Mutating a minibinder against a Bacillales response regulator

The target is a response regulator from Bacillales, possibly a single domain of it.

Target sequence: MTLSIMIVDDDVVSRSMLHDIIESCGIGELAGMAEGGIEGARMIMDLRPDVVLIDLLMPDQDGIETLAKLRHNGYTGKFIMISQVENKEMVGEAYQNGIEFFIHKPINRVEVEHVLSKVNDQWKYERYVLGNQAFHGQIKYGGIPSRIQRTNGS

Starting binder sequence: MTPEEKEVLEMAEEALRESEEIVAAVKNTESLEEAEEALKALLDYVVYIGFLLNYAKEQGFSAEAIIKLVDVKKGAGNLYFEIYRLYKRLEAQ

Computed backbone of the complex, before any changes:
Amino acid sequence: MTLSIMIVDDDVVSRSMLHDIIESCGIGELAGMAEGGIEGARMIMDLRPDVVLIDLLMPDQDGIETLAKLRHNGYTGKFIMISQVENKEMVGEAYQNGIEFFIHKPINRVEVEHVLSKVNDQWKYERYVLGNQAFHGQIKYGGIPSRIQRTNGS
Amino acid sequence: MTPEEKEVLEMAEEALRESEEIVAAVKNTESLEEAEEALKALLDYVVYIGFLLNYAKEQGFSAEAIIKLVDVKKGAGNLYFEIYRLYKRLEAQ
């Protein structure tokens, strides 16, 4: 079970760096790359990746608008936003539109690898939990992983 | 909200409070290493709250519960960004 990843960023350096990180870290596989939001949205609907690494500021269609249109069209994959934007209101808007995490540029290999690792672990766990009712019955201590130290009083 | 919805929201809010404690502990640090370690911990809390939100959506929680969980996640993301700015300031010194 391998995480399928797509990159949407109009900057060739950013796309190249993210491509190299994905290939070197062994977390998931690159499904494709797009240079803008409009082309990216078409490719995402065709390829149905599990995770999209997307820039916020793109000349044709920004990342938030792209995400919103994809959600409206039924795409349910995960978004990680990677952008130089530091405006707290815009970062908050990205979270309100359902991104998993916001990574600030410049791209840091260790940070991207760590975020991808955590998102991959979450993706595997979600698939396991949803696909296995017996596992839910075995987690009687509140049904939420972070509460595993609770005694069996719930 | 149902008892389960309240429990999940309380877990998310606890994670946010723990994130706030991390920020308070390091907001005046001059140590790049301390800021970096704080960022790693804050990321784990954002991801954990994200899991709770996805769980809530999959369990069909009410719109009220989902909206509150999204707000908690936004709060945790903003705390990460606050320490990110601190980290960048220290790195530039």
């Amino acid at each position: 079970m391998t995480l399928s990843i797509m990159i949407v960023d109009d900057d060739v350096v950013s796309r190249s760096m993210l491509h190299d990180i994905i290939e070197s870290c062994g977390i998931g596989e690159l499904a494709g790359m797009a240079e803008g939001g409009i082309e990216g949205a078409r490719m995402i609907m065709d390829l149905r990746p599990d995770v999209v690494l997307i820039d916020l500021l793109m000349p044709d269609q920004d990342g938030i608008e792209t995400l919103a249109k994809l959600r409206h069209n039924g795409y349910t994959g995960k978004f990680i936003m990677i952008s130089q934007v530091e405006n707290k209101e815009m970062v908050g808007e990205a979270y309100q539109n359902g991104i998993e995490f916001f990574i600030h540029k410049p791209i840091n290999r260790v940070e991207v690898e760590h975020v991808l690792s955590k998102v991959n672990d979450q993706w595997k766990y979600e698939r396991y939990v949803l696909g296995n009712q017996a596992f839910h019955g075995q987690i009687k201590y509140g049904g939420i992983p972070s509460r595993i130290q609770r005694t069996n009083g719930s | 909200m149902t008892p389960e919805e309240k429990e999940v929201l309380e877990m998310a809010e606890e994670a946010l409070r723990e994130s706030e404690e991390i920020v308070a502990a390091v907001k005046n640090t001059e140590s790049l290493e301390e800021a970096e370690e704080a960022l790693k911990a804050l990321l784990d809390y954002v991801v954990y709250i994200g899991f709770l939100l996805n769980y809530a959506k999959e369990q069909g929680f009410s719109a009220e519960a989902i909206i509150k969980l999204v707000d908690v996640k936004k709060g945790a993301g903003n705390l990460y960004f606050e320490i990110y700015r601190l980290y960048k300031r220290l790195e530039a010194q």

Every structure and effect on binding described here is a computational prediction, presumably a reasonable guess, and none has been measured.

1. The first mutant of the starting design is E58L/V70S. Binder Glu58, in helix 2, rests against target Leu130, and Val70, in helix 3, against target Gln96. The pair is predicted to impair binding. Leu58 keeps its contact, but Ser70 only grazes Gln96 and the binder shifts. The smaller serine may give up useful packing, with no new partner at position 58 to compensate.

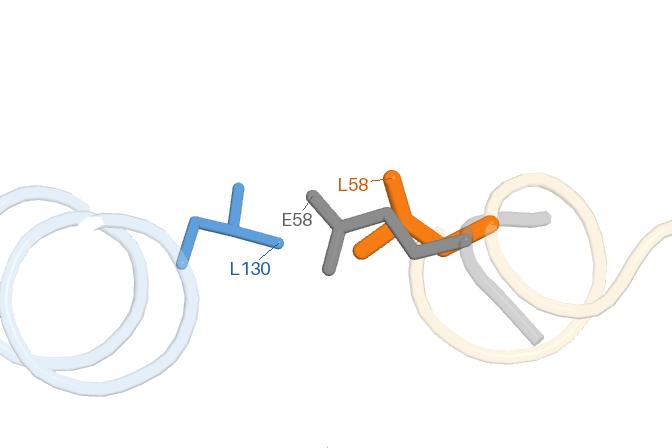
E58L beside target Leu130, with the old side chain in gray, the new one in orange and target residues in blue. Throughout, dashed lines are the polar contacts of just the one model drawn; the discussion ignores those that don't recur across predictions.

2. In M11R/Y80I, binder Met11 of helix 1 has no steady target contact, while Tyr80 of helix 3 packs against target Phe101 and hydrogen bonds to Glu111. This mutant is expected to be a much weaker binder. It has no reliable docked structure. Isoleucine lacks both the ring and the hydroxyl of tyrosine, a plausible cause, though Arg11 may also disturb the binder's fold.

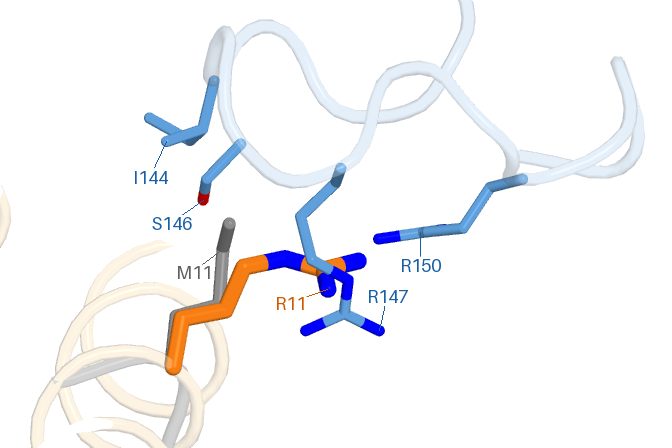
M11R overlaid on the earlier pose, with target Ile144, Ser146, Arg147 and Arg150.

3. F51H/Y80F alters two aromatic residues. Binder Phe51, in helix 2, lies against target Gln122, Tyr125 and Glu126, and Tyr80 bridges target Phe101 and Glu111. The mutant underperforms badly in silico, and its placement on the target is uncertain. Phe80 cannot make the hydrogen bond, and histidine is smaller and more polar than phenylalanine, so either mutation could be responsible.

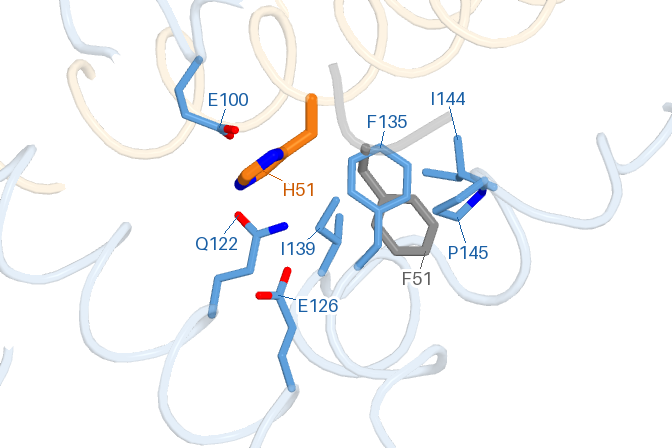
F51H with nearby target residues, including Gln122, Glu126 and Ile139.

4. Neither residue replaced in E7L/L52E, binder Glu7 in helix 1 or Leu52 in helix 2, touches the target consistently. The mutations are expected to reduce affinity. The new side chains make no steady contact either, yet the pose shifts. Contacts do not explain this result; a charge in place of leucine might unsettle the packing of the binder's own helices.

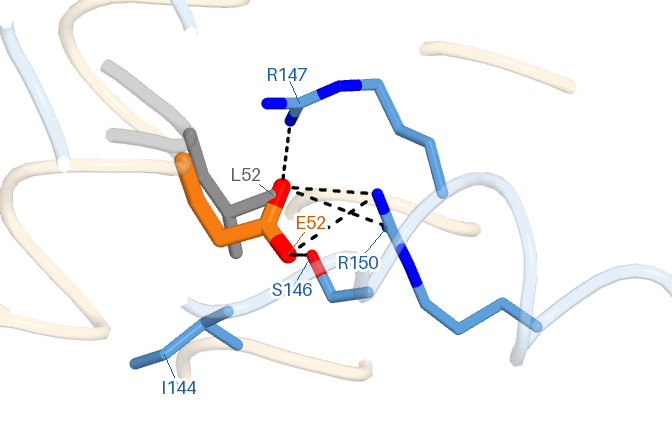
L52E with target Ile144, Ser146, Arg147 and Arg150.

5. V47G/F51N changes neighboring turns of helix 2, where binder Val47 brushes target Lys118 and Gln122, and Phe51 covers Gln122, Tyr125 and Glu126. Binding is predicted to be severely impaired. No convincing complex emerges. Both mutations remove nonpolar surface, and glycine tends to destabilize helices, so this stretch probably loses rigidity as well as packing.

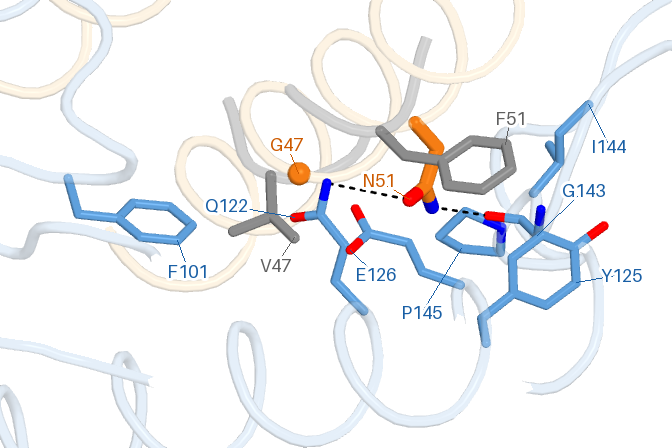
V47G/F51N with target residues including Gln122, Tyr125 and Glu126.

6. N54D/F81K introduces two charges. Binder Asn54, in helix 2, hydrogen bonds to target Glu126, and Phe81, in helix 3, packs against target Glu86, Lys88 and His104. A far weaker binder is expected. Asp54 forms a salt bridge with target Lys78 but sits near the like charges of Glu100 and Glu126. Lys81 keeps His104 and bonds to the Glu86 backbone, while losing Lys88. The pose shifts, and repulsion and poorer packing likely outweigh the new polar contacts.

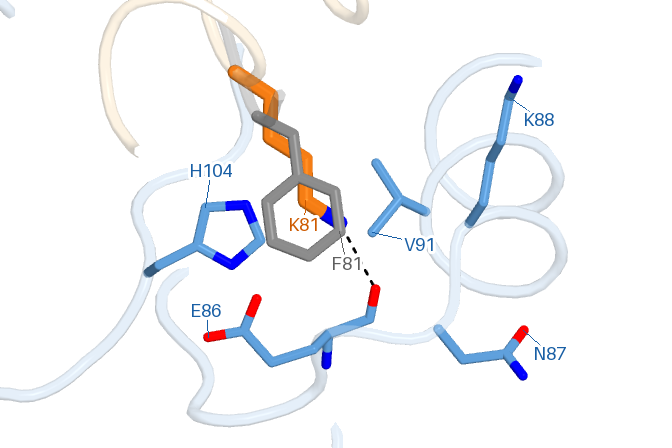
F81K with target Glu86, Asn87, Lys88, Val91 and His104.

7. V46T/K73R makes two conservative substitutions. Binder Val46, in helix 2, touches target Phe101. Lys73, in helix 3, packs against target Tyr95 and Glu100, bonds to the backbone of Ile99 and Glu100, and forms a salt bridge with Glu100. The mutant is expected to reduce affinity sharply. It cannot be docked with confidence. Threonine may be too polar for the Phe101 surface, or arginine's broad tip may fit poorly against the backbone.

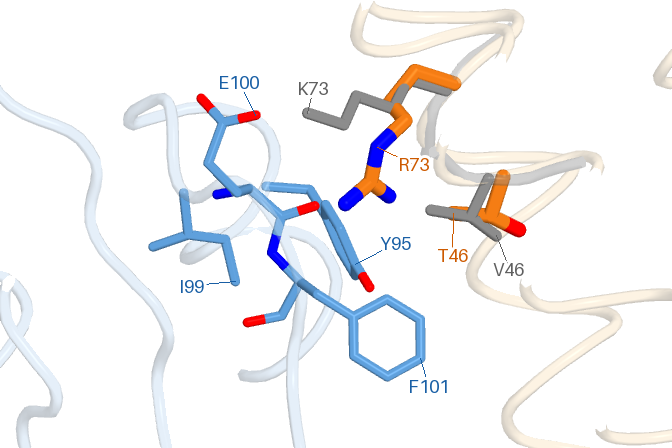
V46T/K73R overlaid on the earlier pose, with target Tyr95, Ile99, Glu100 and Phe101.

8. K73H/R85Q replaces the same binder lysine beside target Tyr95, Ile99 and Glu100, along with Arg85, a helix 3 residue without steady target contact. It is predicted to improve binding greatly and becomes the working design. His73 gives up the salt bridge and the Ile99 bond but retains the packing and the bond to the Glu100 backbone. As the pose shifts, binder Val46 reaches target Tyr95, Asp44 packs on target Lys118, and Asn54 trades target Glu126 for Glu100. The compact histidine may let the helices seat better. Gln85 makes no steady contact here, but its contribution cannot be separated.

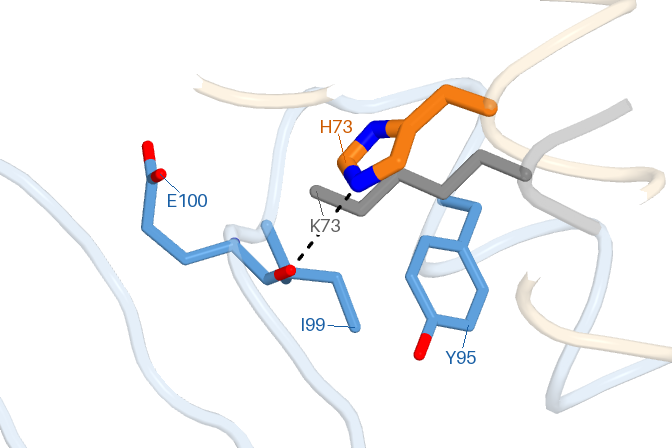
K73H with target Tyr95, Ile99 and Glu100.

9. Y45F/H73I is built on this new working design, in which binder Tyr45 of helix 2 touches target Pro145 and His73 engages target Tyr95 and Glu100. It underperforms by a wide margin in silico. Phe45 moves to target Ile144, Ile73 retains only Tyr95, and binder Tyr48 and Lys74 lose packing as the pose shifts. Isoleucine's side chain cannot hydrogen bond to the Glu100 backbone, which probably accounts for part of the loss.

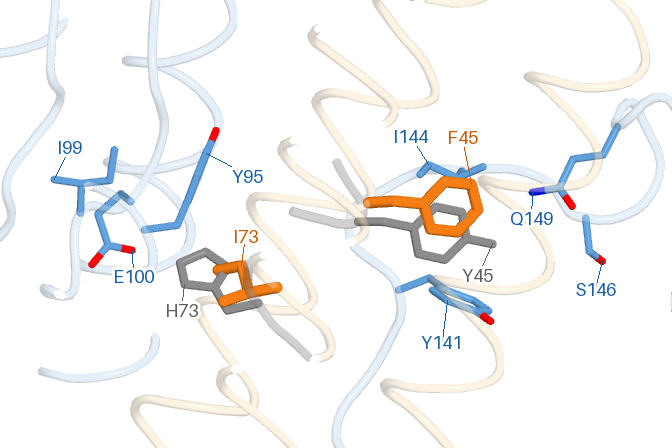
Y45F/H73I with target residues including Tyr95, Glu100 and Ile144.

10. V8L/K74L places leucines at binder Val8, in helix 1 and without steady target contact, and at Lys74, which lies along target Gly92 and Gln96 from helix 3. The mutations are predicted to impair binding strongly. The binder docks differently, with Leu74 against target Phe101 and Lys118 and Leu8 still making no steady contact. A long side chain with a polar tip may suit the original site better than leucine does.

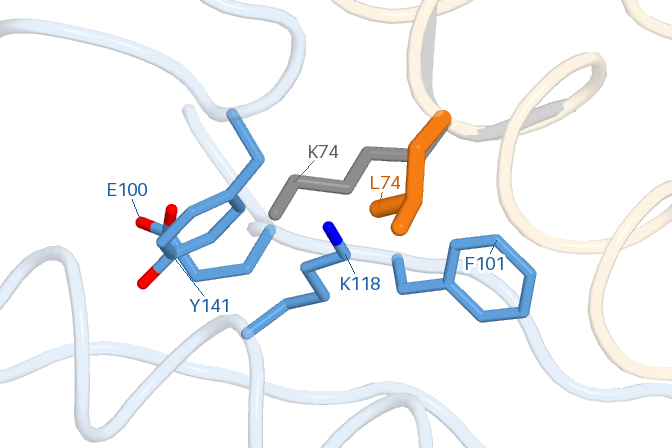
K74L with the earlier binder overlaid on the mutant's pose, showing target Glu100, Phe101, Lys118 and Tyr141.

11. Next is F51N/G77I. In the working design, binder Phe51 contacts target Gln122, Tyr125, Glu126 and Ile139, while Gly77 of helix 3 just skims target Tyr95. The mutant is expected to bind far more weakly. It adopts another pose, with Ile77 on target Phe101 and Asn51 only brushing Glu86 and His104. Asparagine probably cannot replace the ring's broad packing, and isoleucine may crowd a spot where glycine allows a close approach.

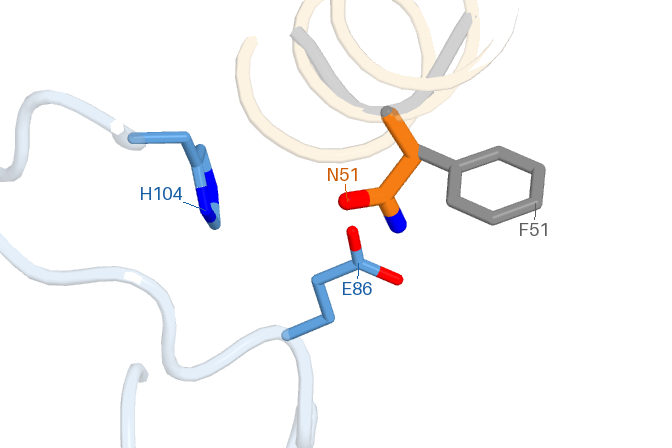
F51N with the earlier binder overlaid on the mutant's pose, showing target Glu86 and His104.

12. L43I/F81L reshapes two hydrophobic residues. Binder Leu43, in helix 2, sits against target Phe101, His114, Val115 and Lys118, and Phe81 against target Glu86, Lys88 and His104. The pair is expected to enhance affinity, and both mutations join the working design. Ile43 keeps all its partners except Lys118, while Leu81 keeps its own and adds target Val91. Binder Tyr84 gains target Glu86, although Lys40 and Lys74 lose some packing. Better shape matching with the same nonpolar chemistry is the likely reason, though neither mutation is tested alone.

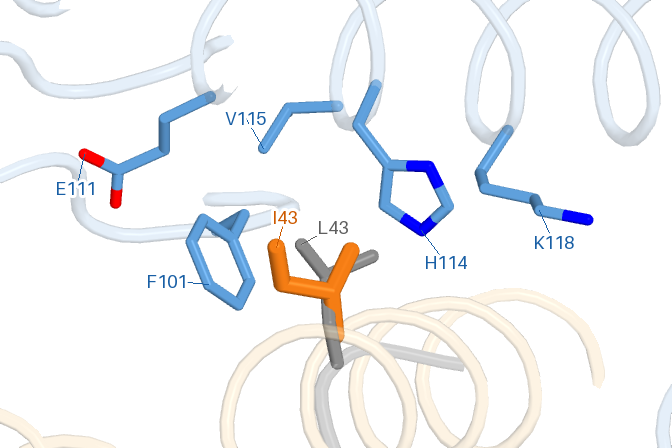
L43I with target Phe101, Glu111, His114, Val115 and Lys118.

13. I43W/Y55V enlarges one helix 2 residue and shrinks another. Binder Ile43 nestles among target Phe101, His114 and Val115, and Tyr55 touches target Ile139. Relative to the updated working design, it is predicted to impair binding heavily. No dependable pose is found. Tryptophan may overfill the site at position 43, and valine may be too short to reach Ile139.

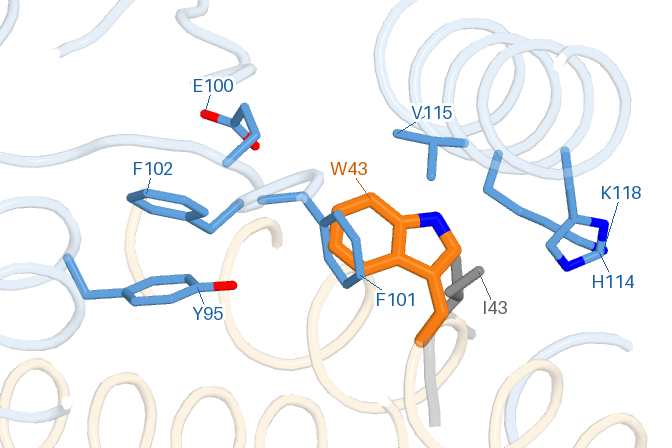
I43W overlaid on the earlier pose, with target residues including Phe101, His114 and Val115.

14. H73K/L81K puts lysines at binder His73, beside target Tyr95 and Glu100, and at Leu81, beside target Glu86, Lys88, Val91 and His104. In silico, it underperforms substantially. Lys73 regains the Ile99 backbone bond but not the salt bridge. Lys81 bonds to the Glu86 backbone and keeps His104, but loses Lys88 and Val91, and binder Asn78 and Tyr84 also lose packing. As in mutant 6, lysine seems a poor substitute for nonpolar bulk at position 81, though undoing K73H may cost as well.

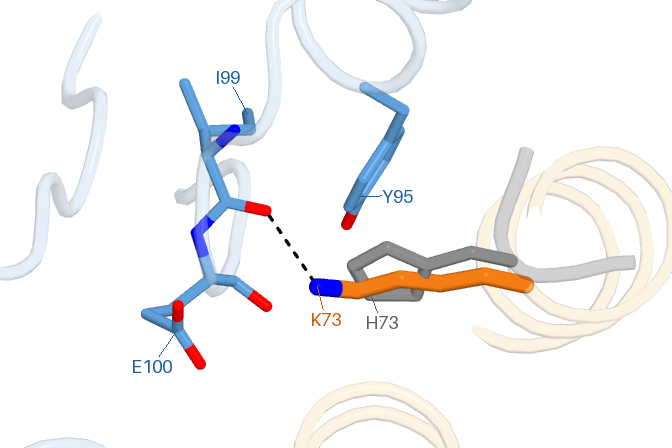
H73K with target Tyr95, Ile99 and Glu100.

15. In E7Y/I43Q, binder Glu7 only glances off target Lys140, whereas Ile43 packs against target Phe101, His114 and Val115. A steep reduction in affinity is expected. The binder takes a different position, with Gln43 against target Lys88 and Gly92 and Tyr7 lacking a steady partner. A polar amide is probably ill suited to the largely hydrophobic patch that isoleucine covers.

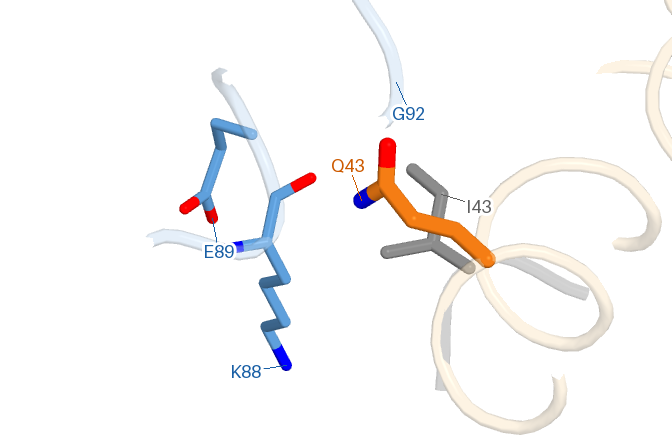
I43Q with the earlier binder overlaid on the mutant's pose, showing target Lys88, Glu89 and Gly92.

16. D44E/F51H lengthens binder Asp44, a helix 2 residue that hydrogen bonds to target His114 and packs on Lys118, and replaces Phe51 beside target Gln122, Tyr125, Glu126 and Ile139. It is expected to be a weaker binder. In a different pose, Glu44 forms a salt bridge with target Lys88 and His51 scarcely reaches Glu86. Every smaller, more polar replacement of Phe51 accompanies a predicted loss, suggesting that the ring helps fix the pose, although each comes with a second mutation.

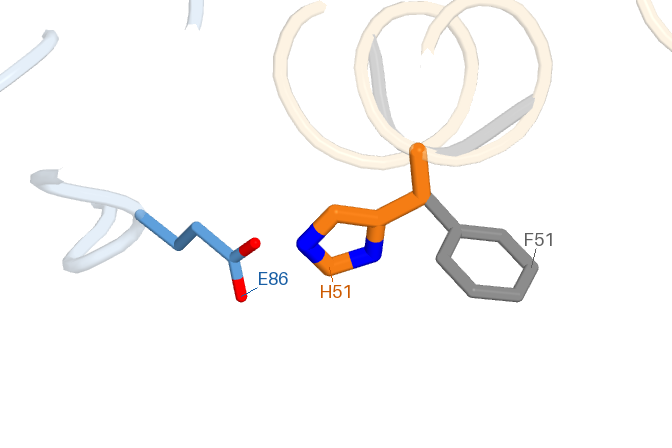
F51H with the earlier binder overlaid on the mutant's pose, showing target Glu86.

17. V46K/Q59F changes binder Val46, which packs against target Tyr95 and Phe101, and Gln59, a helix 2 residue in faint contact with target His136. The mutations are predicted to impair binding severely. The binder docks in another arrangement, where Lys46 forms a salt bridge with target Glu111 and Phe59 has no steady contact. Together with mutant 7, this suggests that the aromatic surface facing position 46 prefers a nonpolar partner.

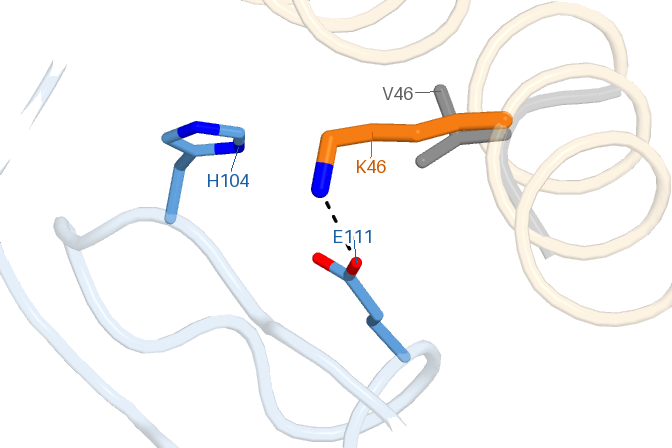
V46K with the earlier binder overlaid on the mutant's pose, showing target His104 and Glu111.

The best design overall is mutant 12, which carries L43I/K73H/F81L/R85Q. It has a confidently modelled interface and is expected to be a much stronger binder than the starting design.

Final binder sequence: MTPEEKEVLEMAEEALRESEEIVAAVKNTESLEEAEEALKALIDYVVYIGFLLNYAKEQGFSAEAIIKLVDVHKGAGNLYLEIYQLYKRLEAQ

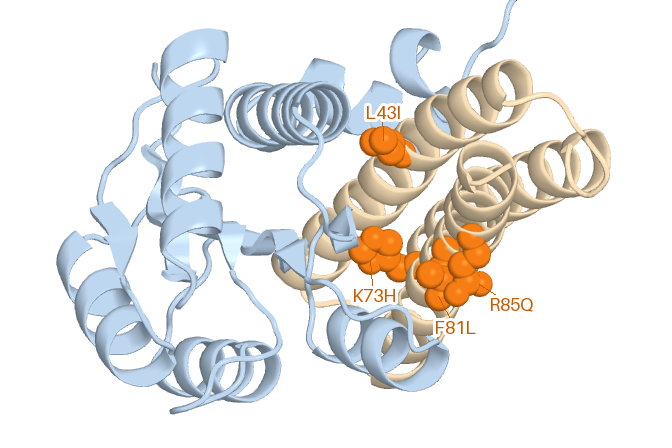
The final complex, with the target in pale blue, the binder in pale orange and the mutated side chains as orange spheres.

The predictions favor a binder that meets this target with helices 2 and 3, although paired mutations leave each position's role an inference. Helix 2 does best with nonpolar side chains of suitable size: Ile43 against target Phe101, His114 and Val115, Val46 against target Tyr95 and Phe101, and Phe51 across target Gln122, Tyr125, Glu126 and Ile139. Binder Val47 and Tyr55 extend this packing, while Asp44 and the neutral Asn54 hydrogen bond to target His114 and Glu100, respectively.

On helix 3, the favored residues are His73, a compact donor to the backbone of target Glu100; Lys74, lying along target Gly92, Tyr95 and Gln96; Tyr80, with its ring on target Phe101 and its hydroxyl at Glu111; and the aliphatic Leu81, which reaches target Val91 and His104. In the final model, binder Gln85 also bonds to the backbone of target Glu86.

The predictions argue against polar or charged replacements at binder positions 43, 46, 51 and 81, large side chains at 43 and 77, an acid at 54, purely nonpolar residues at 73 and 74, and removal of the Tyr80 hydroxyl. They favor close packing and well-placed hydrogen bonds over added salt bridges, which here appear only in mutants predicted to bind more weakly.